# Reading a Binding Site Around One Arginine

One arginine stands out on this face of the target. It offers a positive charge, a long side chain and a backbone that can hydrogen bond, with small glycine-rich loops on one side and a greasy patch on the other. The target is the pyrimidine/purine nucleoside phosphorylase from Gallionellaceae, and the binder is a nanobody, a single antibody domain that binds mainly through three loops, CDR1 to CDR3.

Every structure and outcome here is computed: a prediction model's view of the interface decides whether a design moves up or down, and no laboratory assay has tested any of them.

Target sequence: MSDKFDNVSVGKKANVFFDGKCVSHSVYFSDGSRKTCGVILPDSQLTFNVGAPELMEITCGECSVKVAGESAFKTYAAGSSFKVAGNSSFEIRTGAEAVDYVCSFG

Starting nanobody sequence: EVQLVESGGGLVQAGESLRLSCAASGSTSNIEGAGWYRQPPGKQREGVAAIFIGGLMYYAESVKGRFAISKANAKNTVYLQMNSLRPEDTAVYYCKVHLPISTYWGQGTQVTVSS

Here is the predicted structure of the unmutated complex.
Amino acid sequence: MSDKFDNVSVGKKANVFFDGKCVSHSVYFSDGSRKTCGVILPDSQLTFNVGAPELMEITCGECSVKVAGESAFKTYAAGSSFKVAGNSSFEIRTGAEAVDYVCSFG
Amino acid sequence: EVQLVESGGGLVQAGESLRLSCAASGSTSNIEGAGWYRQPPGKQREGVAAIFIGGLMYYAESVKGRFAISKANAKNTVYLQMNSLRPEDTAVYYCKVHLPISTYWGQGTQVTVSS
């Protein structure tokens, strides 16, 4: 996985959620698709409601995630990913370290 | 919860125009980007037009010069103006809207162009 995206448009205004516990920027590709690159702060327990299907790639740190319909939380560290079906949700928990991610939308 | 409400479809004759609307209800955020897709009978969904962050626009070759995408941030609404319609433009049209929290698809609106 590359550490960067090339030839993209980046939204200058940050997306701020959960009272600042999650911050991201939107990244647009030439084909019209969008990803977000974001950070979830330490000691966070956040529930995201998903419109279009998502791929969440963890790029730094480690978190625990429970996708709706699954029975238990699973650990995801840098280099791992999880998918979320459209019109579903997931809960993500961070420990003492922040977590970096890239979210892709289907 | 955010929902997309598409409208403006219908039955028209070749050469006529329609304007599709897609409103993002339940959102407190402005639309960052959007696109229109269509699914012709018996075919796969295909991209028609997109408006990117910063206002850059994309159009499929089959619709260039005839269709125009726009957005009205104050109304959280995306439009597709479809001029000089042809029978091959017959399809279910879907909007796709990028908001800060997620991306959303509309449920679709039928456009039928008779010869």
């Amino acid at each position: 996985m590359s550490d960067k995206f090339d030839n993209v448009s980046v939204g200058k205004k940050a997306n701020v959620f959960f009272d600042g516990k999650c911050v991201s920027h939107s990244v647009y590709f030439s084909d019209g698709s969008r990803k977000t690159c974001g950070v979830i702060l330490p000691d966070s327990q956040l529930t995201f409601n998903v419109g279009a299907p998502e791929l969440m790639e963890i790029t730094c740190g480690e978190c625990s995630v429970k996708v709706a319909g699954e029975s238990a939380f699973k650990t995801y560290a840098a280099g791992s990913s999880f998918k979320v079906a459209g019109n579903s949700s997931f809960e993500i928990r961070t420990g003492a370290e922040a977590v970096d991610y890239v979210c892709s939308f289907g | 919860e955010v929902q997309l409400v598409e409208s403006g479809g219908g039955l028209v004759q070749a050469g006529e125009s329609l304007r599709l609307s897609c409103a993002a209800s339940g959102s407190t955020s402005n639309i960052e980007g959007a696109g229109w897709y269509r699914q012709p009978p018996g075919k796969q969904r295909e991209g028609v037009a997109a408006i990117f962050i910063g206002g850059l626009m994309y159009y499929a070759e089959s619709v260039k010069g005839r269709f125009a995408i726009s957005k009205a941030n104050a109304k959280n609404t995306v439009y597709l103006q479809m001029n000089s319609l042809r029978p091959e433009d017959t399809a279910v049209y879907y909007c796709k809207v990028h908001l800060p929290i997620s991306t959303y698809w509309g449920q679709g609106t039928q456009v039928t162009v008779s010869s």

Numbering runs sequentially along each chain, not by an antibody scheme. The arginine is target R34. In the starting design, binder E32 in CDR1 forms a salt bridge with it, and the backbones of binder L99 and S102 in CDR3 hydrogen bond to it. Binder F52 in CDR2 lies against target S30 and G32. Binder P100 and I101 cover the greasy patch around target F17 and F48, while binder T103 pairs backbone to backbone with target A52.

## E32Q/T103A

This design mutates CDR1 and CDR3 together, and its predicted binding is improved; both mutations carry forward. Binder E32 gives up its salt bridge with target R34, but Q32 hydrogen bonds to target N15, S26 and R34. Binder A103 keeps the backbone pairing with target A52 and the contact with target F105. Binder F52 also gains contact with target Y28 and R34. A neutral amide may suit this mixed polar group better than a full charge, though the two mutations are not separated.

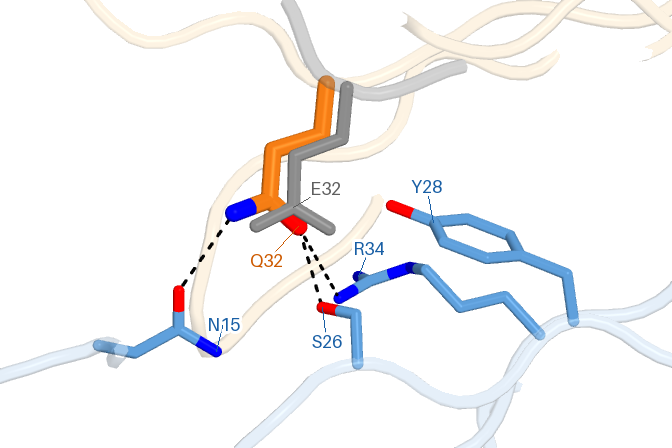
Binder E32Q with target N15, S26, Y28 and R34; the old side chain is gray, the new one orange and the target blue. Here and below, any dashes link polar atoms that lie close in one sampled model; only those that persist from model to model count as bonds in the text.

## L56F/I101V/Y104R

Together these mutations are expected to hurt binding badly, so the current lead stays. In the lead, binder L56 touches target Y28, I101 sits on target F17 and F48, and Y104 rests on target G51. The model cannot place the new side chains reliably. Arginine at 104 trades an aromatic ring for a charge, a possible problem, but the blame cannot be divided.

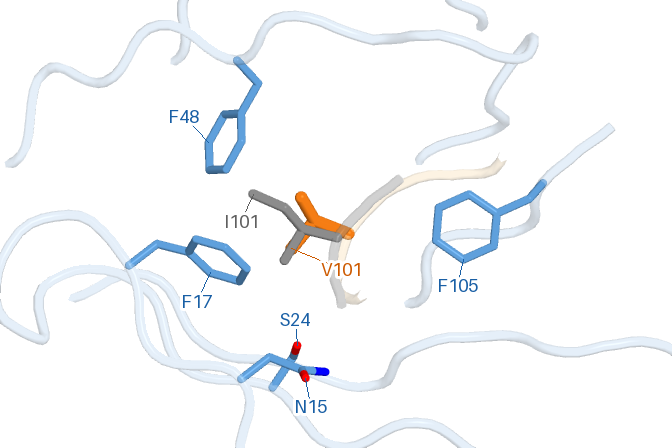
Binder I101V with nearby target residues including F17, F48 and F105.

## F52L/I101F

Computed binding goes down sharply for this pair, and the lead is kept. Binder F52 spans target Y28, G32 and R34 in CDR2, while I101 covers target F17 and F48. Neither replacement has a trustworthy position. Leucine lacks the flat aromatic ring of phenylalanine, which may matter beside Y28 and R34; the effect of I101F is not isolated.

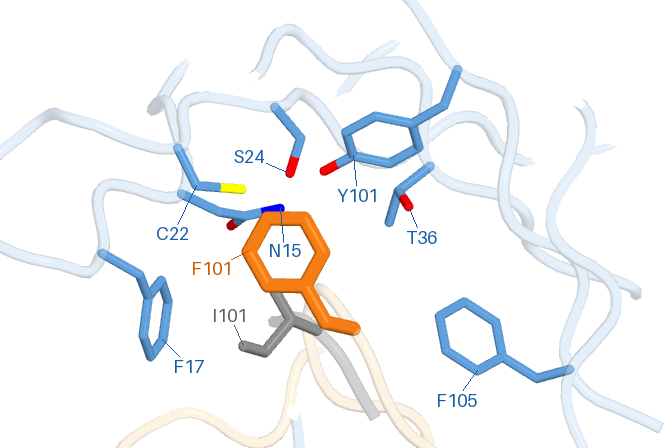
Binder I101F, laid onto the earlier design's pose, with target residues including F17, Y101 and F105.

## Q32D/A103V

Predicted binding is reduced, and neither mutation is kept. Binder D32 regains a salt bridge with target R34 and still bonds to target S26 and Y28, but the link to target N15 is gone. Binder V103 adds contact with target A52, while K96 loses its hydrogen bond to the backbone of target F105. A charge pair with R34 is evidently not enough to rescue this combination.

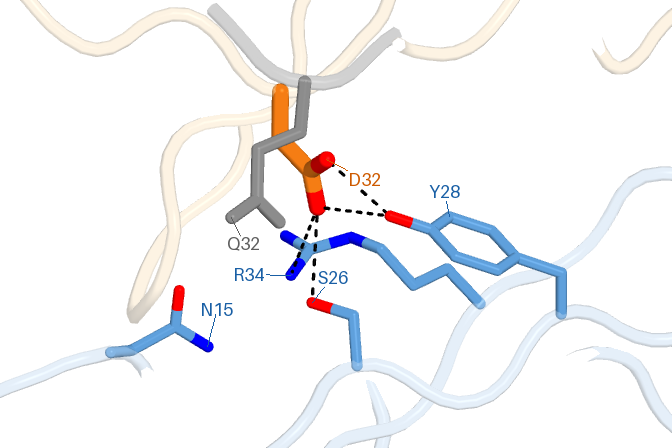
Binder Q32D with target N15, S26, Y28 and R34.

## S102P

This single CDR3 mutation is expected to hurt binding severely, so S102 stays. In the lead, the backbone of binder S102 hydrogen bonds to target R34; with P102, the model no longer gives a dependable arrangement. Proline restricts the backbone more than any other residue, a likely handicap where the backbone itself makes the contact.

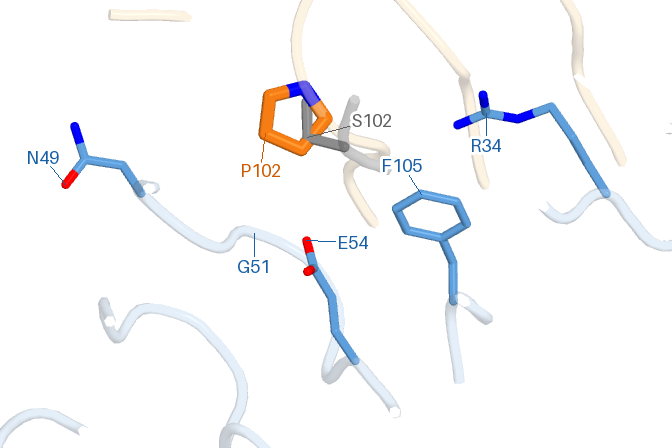
Binder S102P, laid onto the earlier design's pose, with target residues including R34, G51 and E54.

## F52L/P100F/A103F

With all three mutations, predicted binding falls steeply and the lead is unchanged. Binder F52 touches target Y28, G32 and R34; P100 lies on target N15 and F17 and also bonds through its backbone to N15 and R34; A103 sits by target A52 and F105. The replacements cannot be placed with confidence. Phenylalanine is far bulkier than alanine and may crowd position 103, but any of the three could contribute.

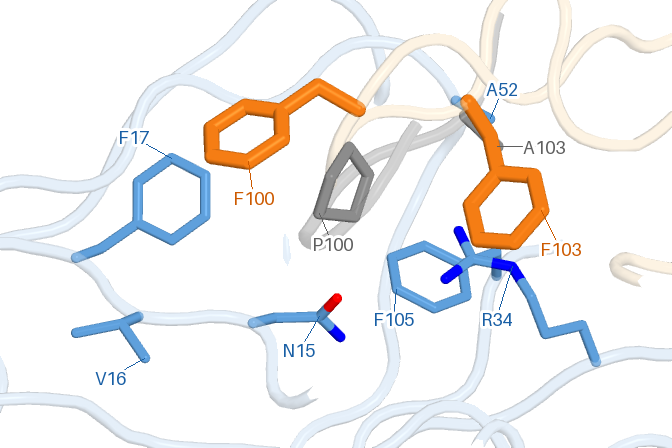
Binder P100F and A103F, laid onto the earlier design's pose, with target residues including N15, F17, A52 and F105.

## K96A

Computed binding goes down for this lone mutation, and K96 is retained. The side chain of binder K96 hydrogen bonds to the backbone of target F105; A96 makes no lasting contact. The hydrogen bond from binder W105 to the backbone of target G106 disappears as well. Alanine has no polar group to replace the lysine's, which probably explains at least part of the loss.

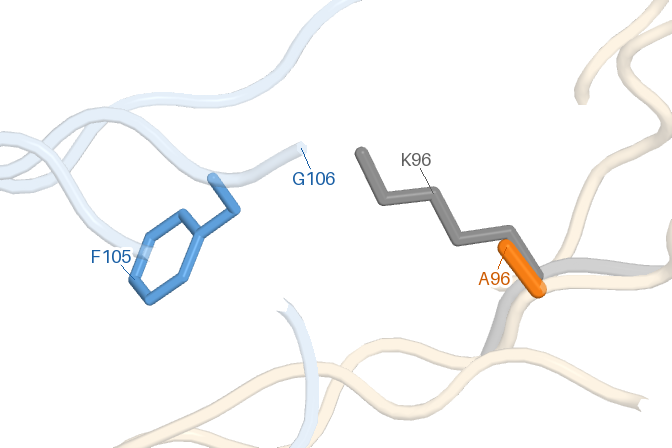
Binder K96A with target F105 and G106.

## Y58A

Removing this one CDR2 side chain is expected to hurt binding greatly, so the lead stands. Binder Y58 covers target S30, D31 and G32, a small loop with little bulk of its own. The model has no reliable placement for A58. Losing a large aromatic surface here is the likely cause.

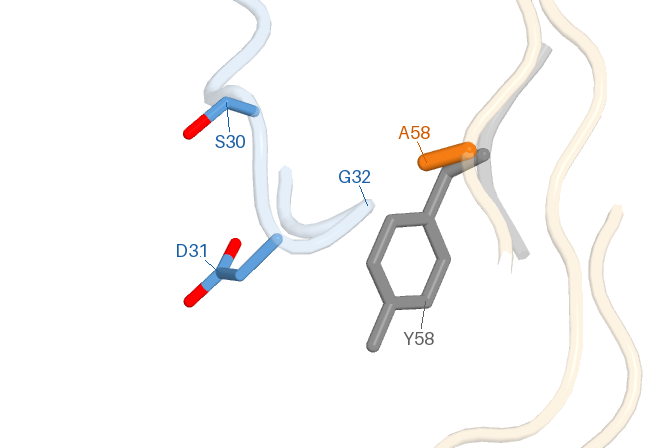
Binder Y58A with target S30, D31 and G32.

## I53D

Predicted binding is improved by this single mutation, and D53 joins the lead. Binder I53, in CDR2, has only a marginal contact with target Y28, and D53 has no stable contact at all. The gain therefore does not come from a visible new bond. One possibility is that a greasy side chain with little to cover is better replaced by a polar one.

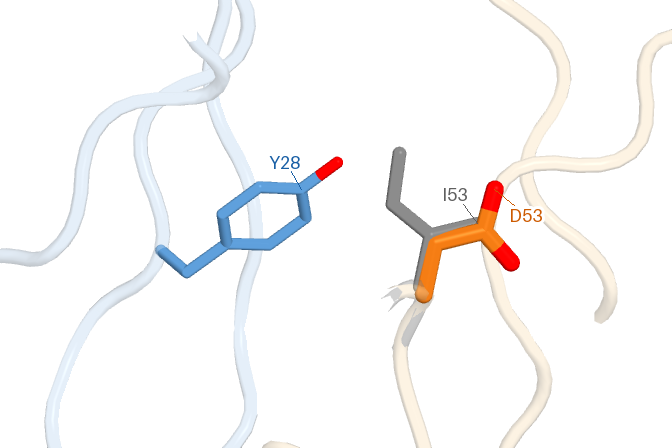
Binder I53D with target Y28.

## Q32M/L56R/A103L

This trio is predicted to weaken binding heavily, and the lead holds. Binder Q32 hydrogen bonds to target N15 and S26, L56 touches target Y28, and A103 sits by target A52 and F105. None of the new side chains settles into a credible position. Nonpolar methionine is a poor stand-in for a hydrogen-bonding glutamine, though the other two mutations may matter as much.

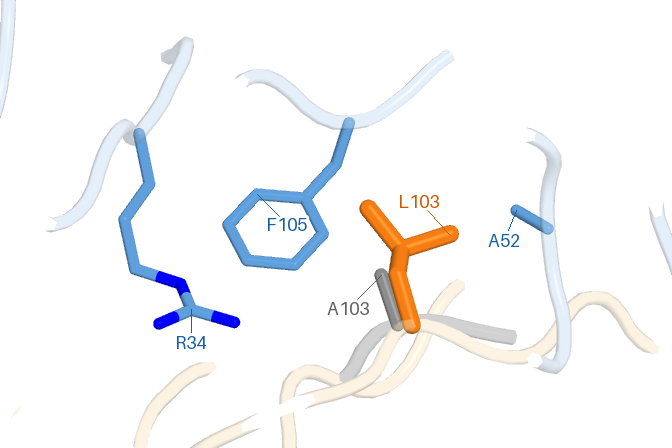
Binder A103L with target R34, A52 and F105.

## K96Q/S102I

Predicted binding drops by a wide margin, and both original residues stay. Binder K96 reaches the backbone of target F105 and G106, while S102 uses its own backbone to bond with target R34. The model is unsure where Q96 and I102 go. Glutamine is shorter than lysine and may not reach as well, but I102 could equally be responsible.

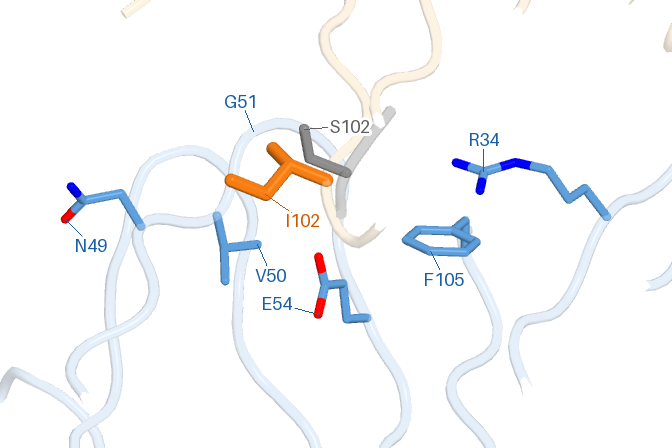
Binder S102I with target residues including R34, G51 and E54.

## P100L/A103D

The pair is expected to hurt binding strongly, so neither is adopted. Yet binder L100 still covers target N15 and F17, and D103 gains a salt bridge with target R34 while keeping its pairing with target A52. Elsewhere, binder Q32 loses target S26, F52 loses R34 and L56 loses Y28. These losses may count, but the contacts do not fully explain so large a drop.

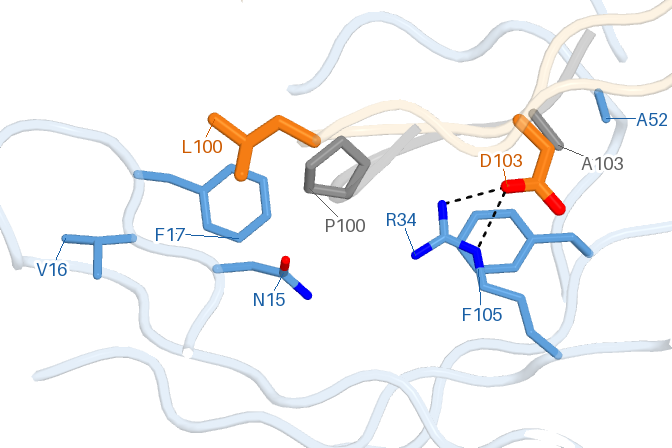
Binder P100L and A103D with target residues including N15, F17, R34 and A52.

## Y58L/I101F/A103V

Computed binding falls far below the current lead, which remains in place. Binder L58 has only faint contact with the target's S30 loop. F101 touches more of the target than I101 did, adding E54, M56, F90 and Y101, and V103 keeps the pairing with target A52. Meanwhile, binder F52 loses target G32 and R34, and K96 loses the backbone of target F105. Leucine's lack of an aromatic ring at 58 may be part of the cost.

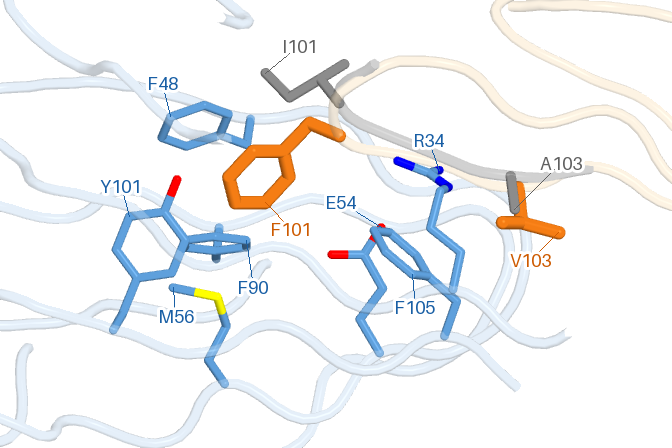
Binder I101F and A103V with target residues including F48, F90, Y101 and F105.

## Y58F/L99Q/A103P

These mutations together sharply reduce predicted binding, and the lead is untouched. Binder Y58 lies over target S30, D31 and G32, L99 bonds to target R34 through its backbone, and A103 pairs with target A52 the same way. No replacement is modelled with certainty. Proline at 103 may disturb that backbone pairing; Y58F, which keeps the ring, cannot be judged alone.

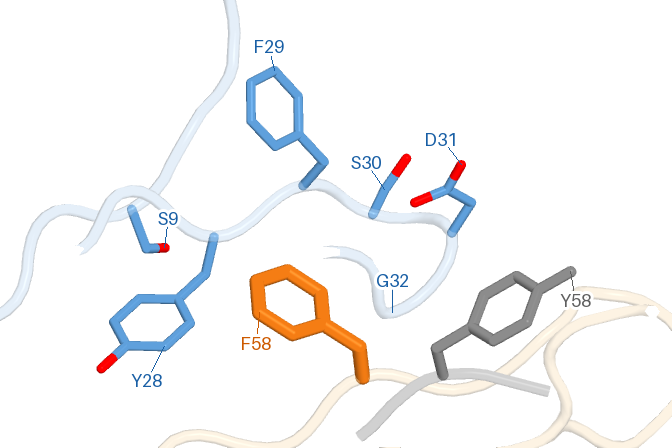
Binder Y58F with target residues including S30, D31 and G32.

## F52L/Y58S

Predicted binding is much reduced by this CDR2 pair, so both aromatics stay. Binder L52 keeps target Y28 and G32 but loses R34, and S58 only grazes S30, D31 and G32. New contacts appear, including binder D53 on target Y28 and H98 on target F105, without compensating. Losing two aromatic rings at once is a plausible reason.

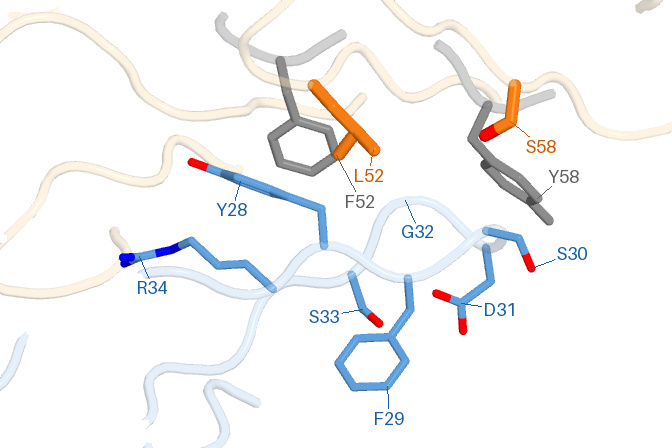
Binder F52L and Y58S with target residues including Y28, S30, G32 and R34.

## N30G/M57I/S102A

The three mutations are expected to help, and all are carried forward. Binder N30 and M57 have no stable target contact before or after. Binder A102 keeps the backbone hydrogen bond to target R34, suggesting that the serine hydroxyl is dispensable here. The contacts do not show where the gain arises, and none of the three can claim it.

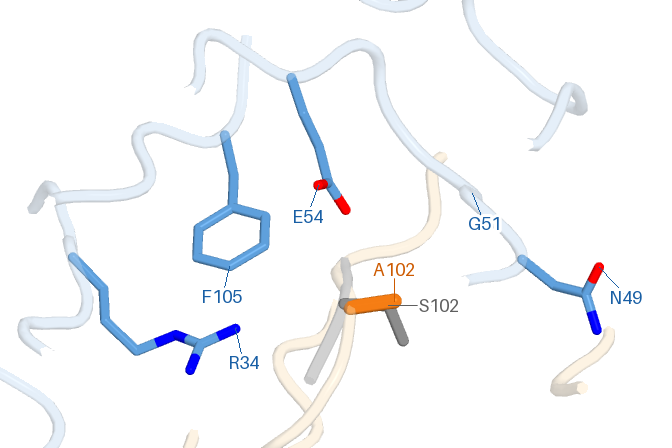
Binder S102A with target residues including R34, G51 and E54.

## I101L/A103Q

Computed binding goes down markedly, and the lead keeps I101 and A103. Binder L101 still covers target F17 and F48, and Q103 adds a hydrogen bond to the backbone of target R34. But Q32 loses its bond to R34, A50 loses target G32 and K96 loses the backbone of target F105. Glutamine's extra size at 103 may contribute, though I101L is not separated from it.

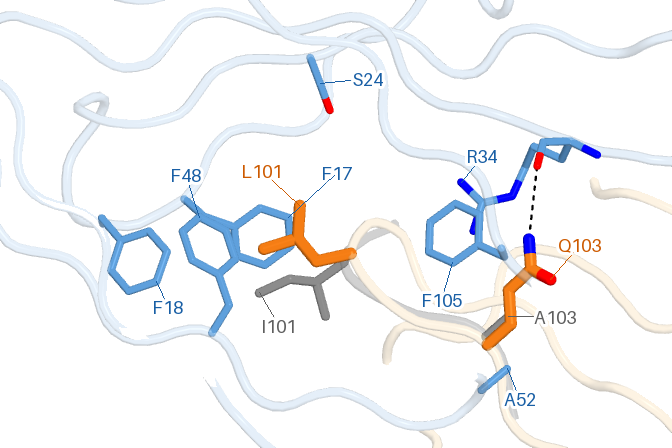
Binder I101L and A103Q with target residues including F17, R34, F48 and A52.

## The design that leads

The best design is the one carrying N30G, E32Q, I53D, M57I, S102A and T103A. Its predicted binding is far better than the starting design's.

Final nanobody sequence: EVQLVESGGGLVQAGESLRLSCAASGSTSGIQGAGWYRQPPGKQREGVAAIFDGGLIYYAESVKGRFAISKANAKNTVYLQMNSLRPEDTAVYYCKVHLPIAAYWGQGTQVTVSS

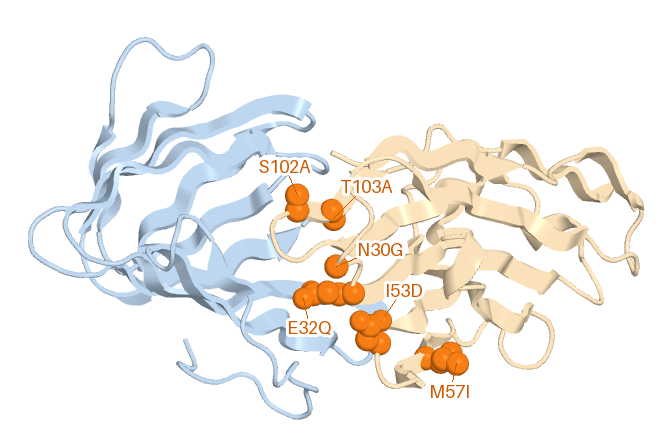
The whole final complex, with the target pale blue, the binder pale orange and the side chains that differ from the start shown as orange spheres.

## What this target wants from a binder

The predictions favor broad aromatic side chains in CDR2. Binder Y58 covers the target's S30 to G32 loop, and Y58A alone is costly. Binder F52 sits beside target Y28, G32 and R34; F52L fails each time, but always with other mutations.

Around target R34, they favor neutral, hydrogen-bonding Q32 over an acid, although position 32 never changes alone. CDR3 backbone contacts also matter: proline at 102 is strongly disfavored, while alanine is tolerated within an improved design.

At position 103, small alanine is the safest choice. Every larger replacement tried there accompanies a decline, even when it adds a contact, but always alongside another mutation. Beside it, keep K96 for the backbone of target F105, since K96A alone is harmful. Keep P100 and I101 over the greasy patch too; their replacements all appear in weaker designs, though never in isolation.

Finally, avoid leaving a greasy side chain where it covers little: I53D helps on its own. And do not judge a mutation by its new contacts alone, because an added salt bridge or a larger buried ring can still come with weaker predicted binding.